The target was an acyl carrier protein from Eubacteriales.

Target sequence: MLACSNVILNNKEVRISIFNGGITNMDKKEILKMILDNLEIEDDLGFDAELDKLEQWDSMAVIAFIAFADDKFNKSISVSNIKSCRTIGDLVDLLL

Starting antibody Fv, numbered sequentially along each chain: VH: QVQLVQSGAEVKKPGASVKVSCKASGYTFTNYSIHWVRQAPGQGLEWMGETFIVVNYSTYNEKFKGKATMTRDTSTSTAYMELSSLRSEDTAVYYCTIFTRSRRILEYWGQGTLVTVSS VL: DIVMTQTPLSLSVTPGQPASISCRSSQSLLLSNGNSRLEWYLQKPGQSPKLLIYKGSNRFSGVPDRFSGSGSGTGFTLKISRVEAEDVGVYYCFQNTPFTKTFGGGTKLEIK

Modelled complex:
Amino acid sequence: MLACSNVILNNKEVRISIFNGGITNMDKKEILKMILDNLEIEDDLGFDAELDKLEQWDSMAVIAFIAFADDKFNKSISVSNIKSCRTIGDLVDLLL
Amino acid sequence: QVQLVQSGAEVKKPGASVKVSCKASGYTFTNYSIHWVRQAPGQGLEWMGETFIVVNYSTYNEKFKGKATMTRDTSTSTAYMELSSLRSEDTAVYYCTIFTRSRRILEYWGQGTLVTVSS
Amino acid sequence: DIVMTQTPLSLSVTPGQPASISCRSSQSLLLSNGNSRLEWYLQKPGQSPKLLIYKGSNRFSGVPDRFSGSGSGTGFTLKISRVEAEDVGVYYCFQNTPFTKTFGGGTKLEIK
């Protein structure tokens, strides 16, 4: 039996997906778009985009990302966690 | 009118420590990192490290790990850099500077603090 | 750890003549948009450093157009098309990555 696996939460811009065998408040693509917006990147970059190749990825961006993670995701992310990230996808994974 | 005003010149003996202050005004102190740069007499500029103010975390040039300690006090909008176990080679002008987001540069610099280490 | 190597250590230039200063990084500073994480600063005697060039080739506000930055990846050049007396001082290249920052050793420019 396929359960009704699309639940739309009123008052949230985030959808929960049950079809993937788990529940998230946001999918990876939505998180990616939020990160690109936080970095003020207009280009449509993928998960494999390398952080050290992005002009916008500077020391201020690190500060902004930590604040963004706390404010939007209730995640307390350390600078050492971010130093181990190579791609935007790695940043997305910190917010899952 | 962003300003960085540093503490006055210091004369120290070898083995002592010194704490240089950098008081910031004209911007929201937590929005930008504070960097420290040294310049020994007649020598070039050396980046020492930075403090990410909002998270109270500092990253150091390897050369200065164990020598320098960078801190801040958000209630007074002041960054600090402490040097321990001073040697004559630590004689230098020490600058604080702000990394700004508009051009991603070290845009505003303090006036410098001369630390002289002599016996 | 990114090493920045500047050459020459000093140069002496007749007013009105060109000058060229080289900077080499141990790692590529190239960004996906074609800019580089590379800045040039001038420190005039008795002053704090002042920005000349950022992102490899962008002149900062108020910097005369006789200054130009070029290069990419690991090799960079600052050129002054016509040196003037006010250009004396020490020139530094600077790499500005998120977690590490490194000045070159500096190049002293003097007037003959």

All structures and binding outcomes here were predicted from computer models of the complex, and none was measured.

## Variant 1

For VH Y32F + VH F52Y + VH R101H + VL F99V, the model expected binding to fall sharply from that of the parent, the starting design. In the parent, VH Y32 and VH R101 lay against target M60, VH F52 covered target S59, I63 and V79, and VL F99 spanned target V62, V79, I82 and K83. The variant could not be placed reliably, so no single change could be blamed.

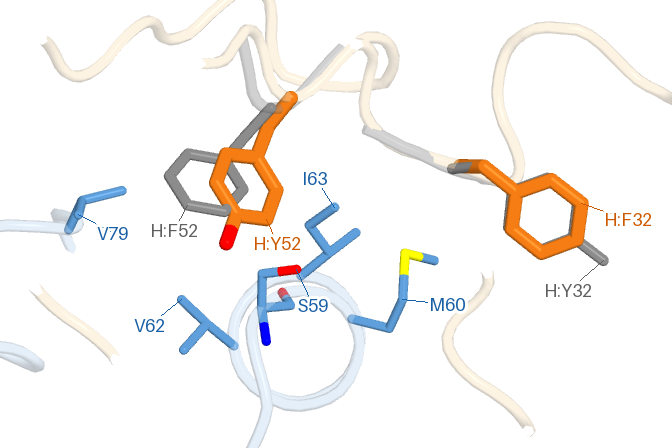
VH F52Y and VH Y32F laid onto the parent's pose near target S59, M60 and I63, with old side chains gray, new ones orange and target residues blue. Only one of the repeated predictions is pictured each time, with dashes for its possible hydrogen bonds; some don't hold up in repeat predictions, and the text doesn't count them.

## Variant 2

The VH S33H + VH F52L + VH R101S + VL L31Y variant showed poorer predicted binding. VH H33 gained a hydrogen bond to target S59, and VL Y31 added contact with target L54. However, the smaller VH L52 no longer reached S59, and the unchanged VH F99 left target D58 and M60. The losses may have outweighed the gains.

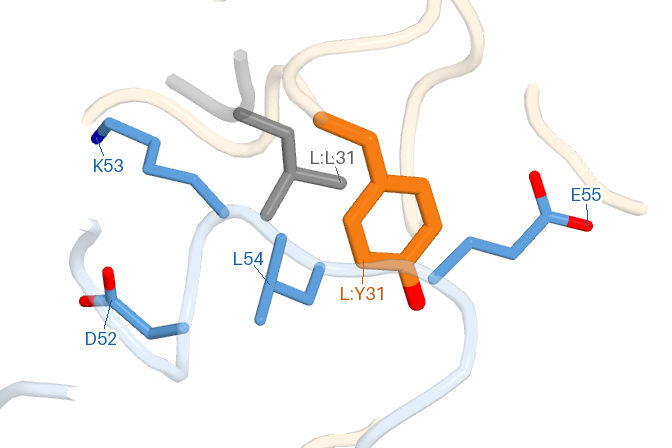
VL L31Y beside target K53, L54 and E55.

## Variant 3

The predicted effect of VL L31R on affinity was strongly detrimental. Like leucine, arginine rested on target K53 and E55, so the contacts alone did not explain the drop. Plausibly, this CDR-L1 position preferred a nonpolar group against the carbon portions of those side chains, and a positive charge sat poorly beside K53.

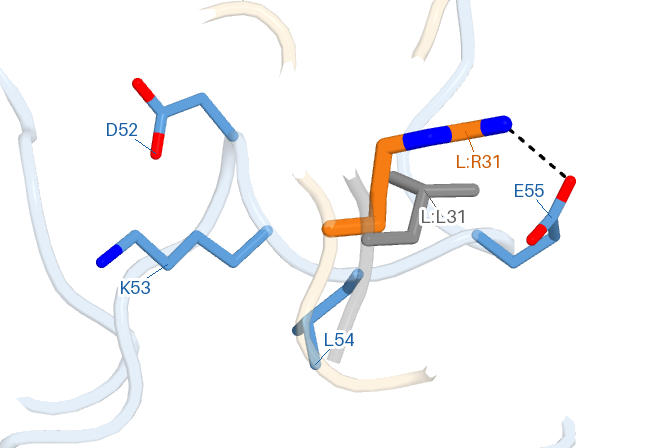
VL L31R beside target K53 and E55.

## Variant 4

Built from the same parent, VH N31Y + VL S32D + VL N33L + VL F99M was predicted to be a much weaker binder. VH position 31 still only grazed target M60. VL D32 kept the main-chain hydrogen bond to target K53 but lost the one made by the serine side chain. VL N33 and VL N35 both ceased hydrogen bonding to target E55, although VH R104 picked up its backbone. VL M99 fell short of target V79 and I82, so polar and hydrophobic contacts eroded together.

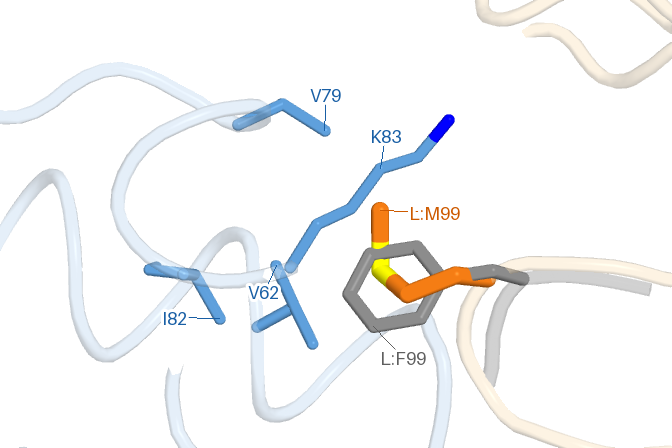
VL F99M with target V62, V79, I82 and K83.

## Variant 5

Between VH S33R + VH V54A and the parent, the predicted advantage went heavily to the parent. VH S33 had skimmed target S59 and M60, and VH V54 had rested on target I63. No dependable complex emerged. Arginine may have crowded the target helix while alanine removed hydrophobic surface.

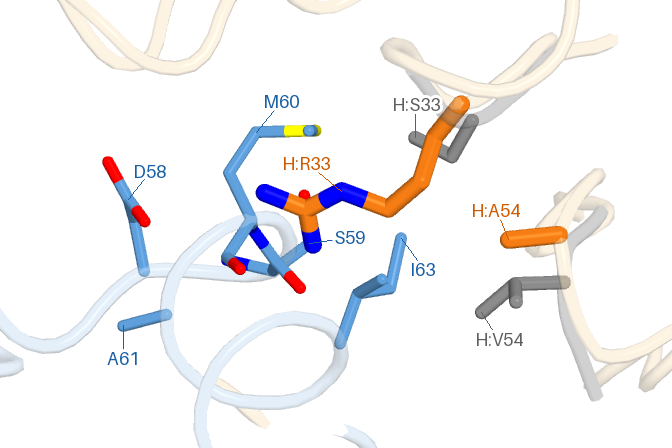
VH S33R and VH V54A laid onto the parent's pose near target S59, M60 and I63.

## Variant 6

For VL L31M + VL N35Q, the model expected binding to fall. Methionine preserved the contacts with target K53 and E55, but the longer glutamine lost asparagine's hydrogen bond to E55. A new salt bridge from VH R104 to E55 apparently did not compensate.

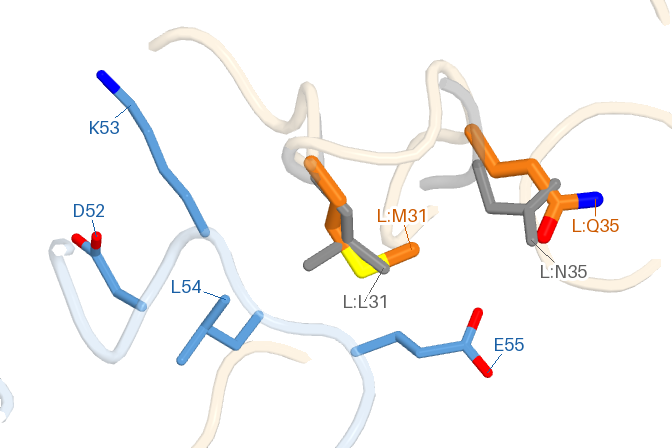
VL L31M and VL N35Q near target K53 and E55.

## Variant 7

The VH F99G + VL L31I + VL R37N + VL P98G variant showed far poorer predicted binding and no trustworthy pose. In the parent, VH F99 covered target D58 and M60, VL L31 met target K53 and E55, VL R37 hydrogen bonded to the backbone of target L54 and W57, and VL P98 lay on target W57 and D58. Shortening several of these side chains probably removed too much support around one target loop.

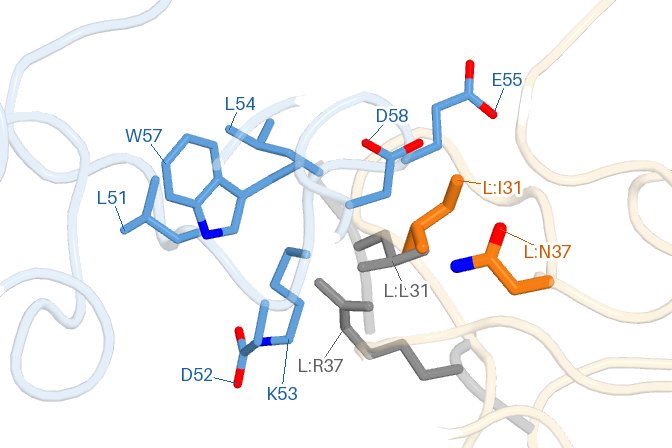
VL L31I and VL R37N near target K53, L54, E55 and W57.

## Variant 8

VL L31F was expected to have essentially no effect on affinity. The ring kept target K53 and E55 and also reached L54, but the pose shifted. VH V55 gained target M60 and VH R104 gained E55, while VH F52, VH Y57 and VH F99 lost target I63, V79 and D58, respectively. The larger hydrophobe seemed to trade contacts evenly, and the parent was retained.

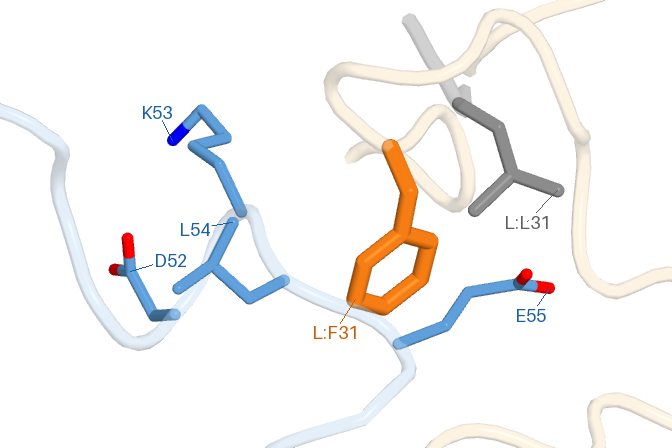
VL L31F near target K53, L54 and E55, with the parent laid onto the new pose.

## Variant 9

The VL T97G variant, made from the starting design, was the stronger binder in the model and became the parent. Neither residue at this CDR-L3 position held a steady target contact, and VH R104 lost its contact with target Q56, so the contacts did not explain the gain. Glycine may have eased the backbone leading into VL P98 and VL F99.

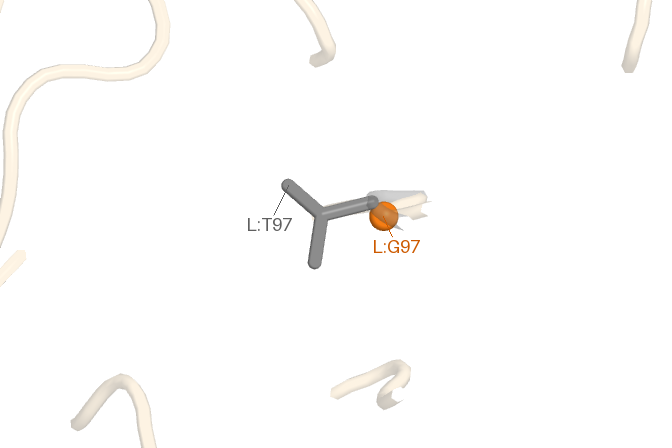
VL T97G, with no target residue close enough to draw.

## Variant 10

Against the new parent, VL L31T + VL S32T was at a large predicted disadvantage. VL T31 still touched target K53 and E55, but presumably offered less nonpolar surface. VL T32 kept the main-chain hydrogen bond to K53 yet lost the side-chain one. Threonine also has a hydroxyl, but its branch may have hindered the geometry that serine reached.

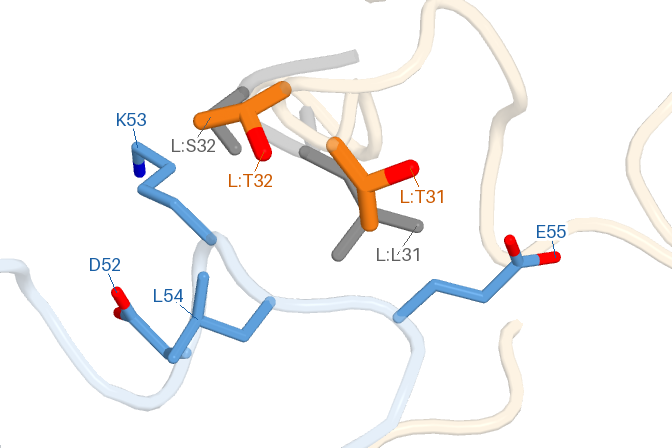
VL L31T and VL S32T beside target K53 and E55.

## Variant 11

For VH N31S, the model expected binding to hold. Both small polar residues merely brushed target M60, suggesting that little depended on this edge of CDR-H1. The change was not kept.

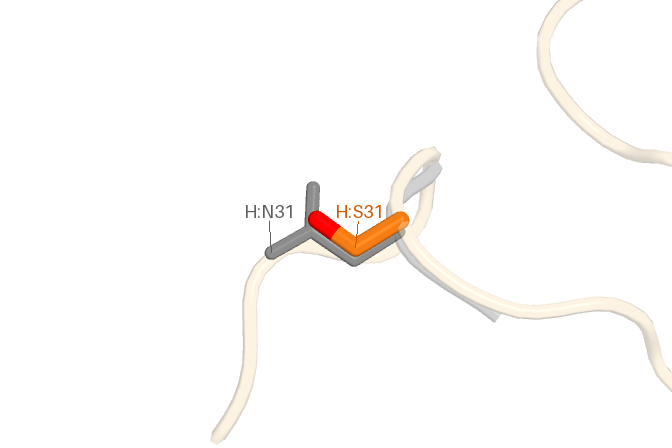
VH N31S, with no target residue near enough to be shown.

## Variant 12

The VH E50L + VH R104E + VL L31F + VL R37Q variant showed much poorer predicted binding, and its placement was uncertain. In the parent, VH E50 hydrogen bonded to target S59, VH R104 formed a salt bridge with target D58, and VL R37 held the backbone of target L54 and W57. Since VL L31F had been neutral alone, suspicion fell on these polar positions. Glutamate near acidic D58 would likely be repelled.

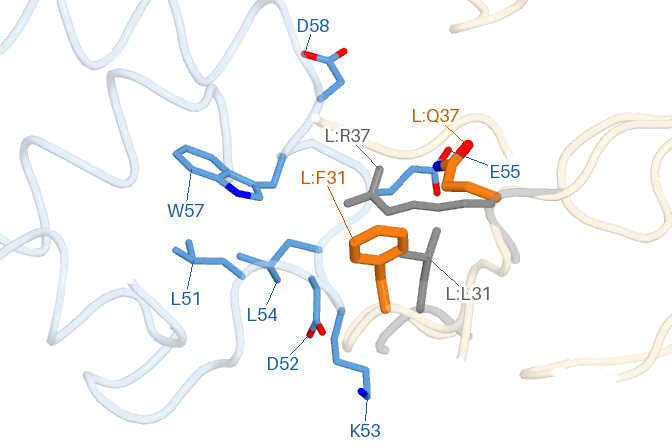
VL L31F and VL R37Q laid onto the parent's pose near target K53, L54, E55 and W57.

## Variant 13

The predicted effect of VH Y57L + VL L31Y on affinity was negligible. Leucine at VH 57 largely withdrew from target I63 and V79, while tyrosine at VL 31 added target L54. VH R104 gained a salt bridge to target E55, and VL R37 lost its hydrogen bond to L54. Gains and losses may have cancelled, and the parent stayed.

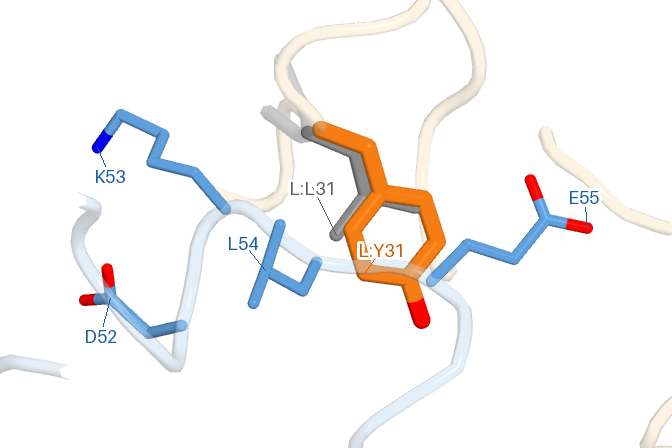
VL L31Y next to target K53, L54 and E55.

## Variant 14

Derived from the VL T97G parent, VL L31E + VL S32D was predicted to bind far more weakly. VL E31 put a negative charge close to target E55, and VL D32 again lacked serine's side-chain hydrogen bond to target K53. VL N35 also released E55, and VH F99 left target D58 and M60. Repulsion plausibly contributed, despite the positive K53 nearby.

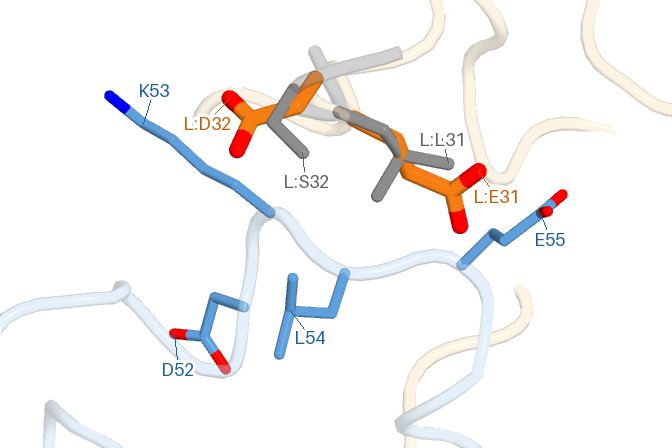
VL L31E and VL S32D beside target K53 and E55.

## Variant 15

Comparing VH F99Y + VH I105V with the parent, the model gave the advantage to the variant, which became the new parent. In CDR-H3, tyrosine kept phenylalanine's packing on target D58 and M60 and added a hydrogen bond to D58. VH position 105 had no lasting target contact before or after. A hydroxyl suits a carboxylate partner, making the new bond an attractive explanation, but neither change was tested alone.

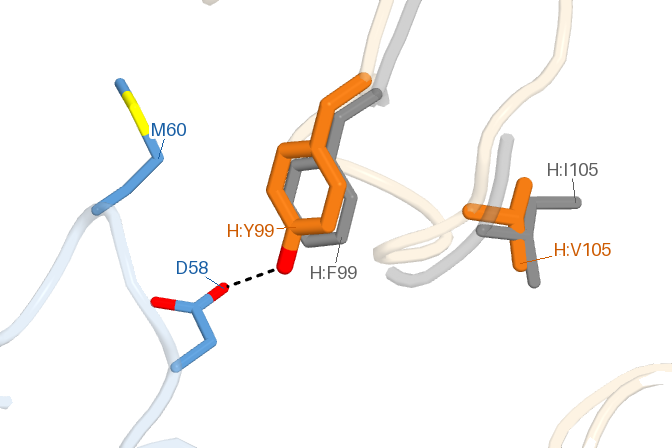
VH F99Y and VH I105V with target D58 and M60.

## Variant 16

For VH F29Y + VH N31D + VH R101K + VL K101Q, the model expected binding to rise, and this variant became the parent. VH R101 had formed a salt bridge with target D58, whereas lysine paired with target E40 and still lay on M60. The other changed positions touched the target faintly or not at all. VH R104 regained target Q56 and packed less on D58, while VL N35 lost its hydrogen bond to target E55. Reaching another acidic residue may have helped, though the credit belonged to the set.

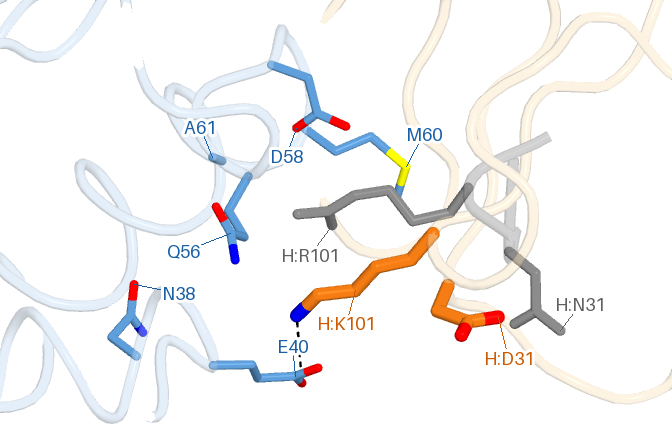
VH R101K and VH N31D near target E40, D58 and M60.

## Variant 17

The VL P98K variant showed markedly poorer predicted binding. Lysine kept proline's contacts with target W57 and D58, reached V62 and formed a salt bridge with D52. The added contacts therefore did not account for the result. Proline's rigidity may have shaped CDR-L3, or the cost of partly burying a charge may have exceeded the bridge's value.

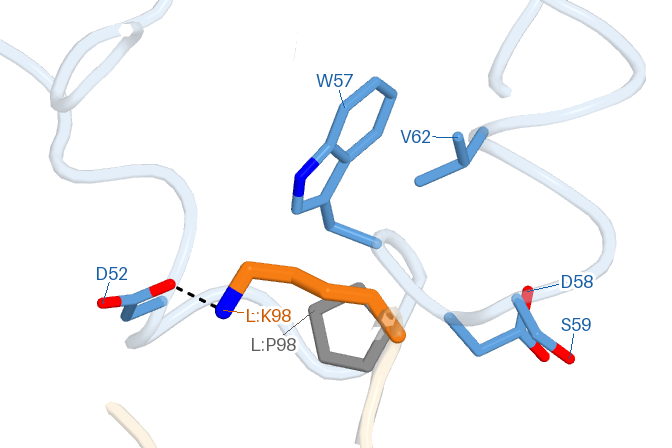
VL P98K among target D52, W57, D58 and V62.

## Variant 18

The predicted effect of VH D31M + VH Y32R + VH Y57R + VL F99I on affinity was detrimental. VH M31 made no stable contact, while VH R32 gained a salt bridge to target D58 and packed on M60. However, VH R57 lost target V79, VL I99 lost target V79 and I82, VH Y99 left M60, and VH K101 released target E40. The new charge pair apparently could not offset these losses.

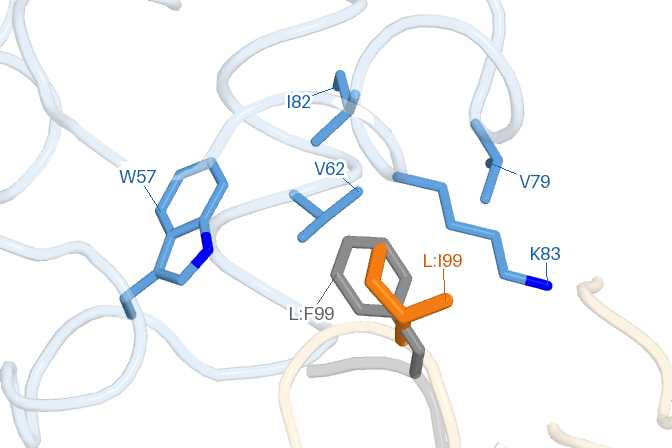
VL F99I with target V62, V79, I82 and K83.

## What the predictions favored

Variant 16 was the best overall, with a confidently modelled interface and far better predicted binding than the start. It carried VH F29Y + VH N31D + VH F99Y + VH R101K + VH I105V + VL T97G + VL K101Q.

Final sequence: VH: QVQLVQSGAEVKKPGASVKVSCKASGYTYTDYSIHWVRQAPGQGLEWMGETFIVVNYSTYNEKFKGKATMTRDTSTSTAYMELSSLRSEDTAVYYCTIYTKSRRVLEYWGQGTLVTVSS VL: DIVMTQTPLSLSVTPGQPASISCRSSQSLLLSNGNSRLEWYLQKPGQSPKLLIYKGSNRFSGVPDRFSGSGSGTGFTLKISRVEAEDVGVYYCFQNGPFTQTFGGGTKLEIK

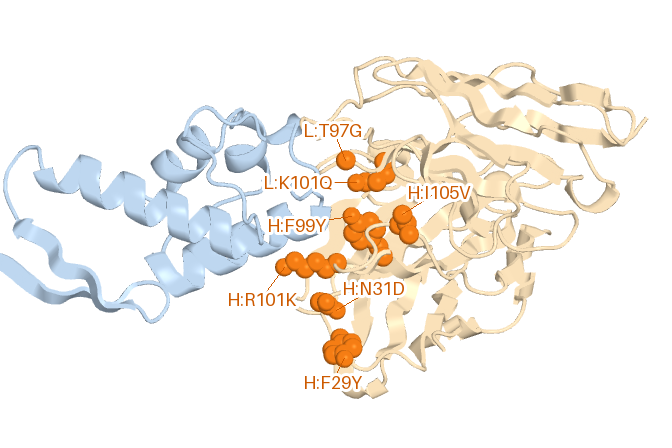
The final complex, with the target pale blue, the binder pale orange and side chains that differ from the start as orange spheres.

On the target's helical surface, the predictions favored broad hydrophobic coverage. VH F52, VH V55 and VH Y57 together covered target M60, I63 and V79, while VL F99 spanned target V62, V79, I82 and K83. Every variant that replaced VL F99 with a nonaromatic residue fared worse, although always alongside other changes.

Along the target loop from L54 to D58, they favored hydrogen-bond donors and well-placed positive charges. VL N33 and VL K55 met target E55, VL R37 held the loop's backbone, and VH Y99 and VH R104 engaged target D58. Nearby, VH K101 paired with target E40, and VH E50 hydrogen bonded to target S59.

Beside target K53, they favored leucine or an aromatic ring at VL 31 and serine at VL 32. In CDR-L3, they favored glycine at VL 97 followed by proline. The changes to avoid were charges at VL 31, lysine at VL 98, and combinations that stripped away hydrophobic cover or the loop's polar partners. A new salt bridge was no guarantee of better predicted binding.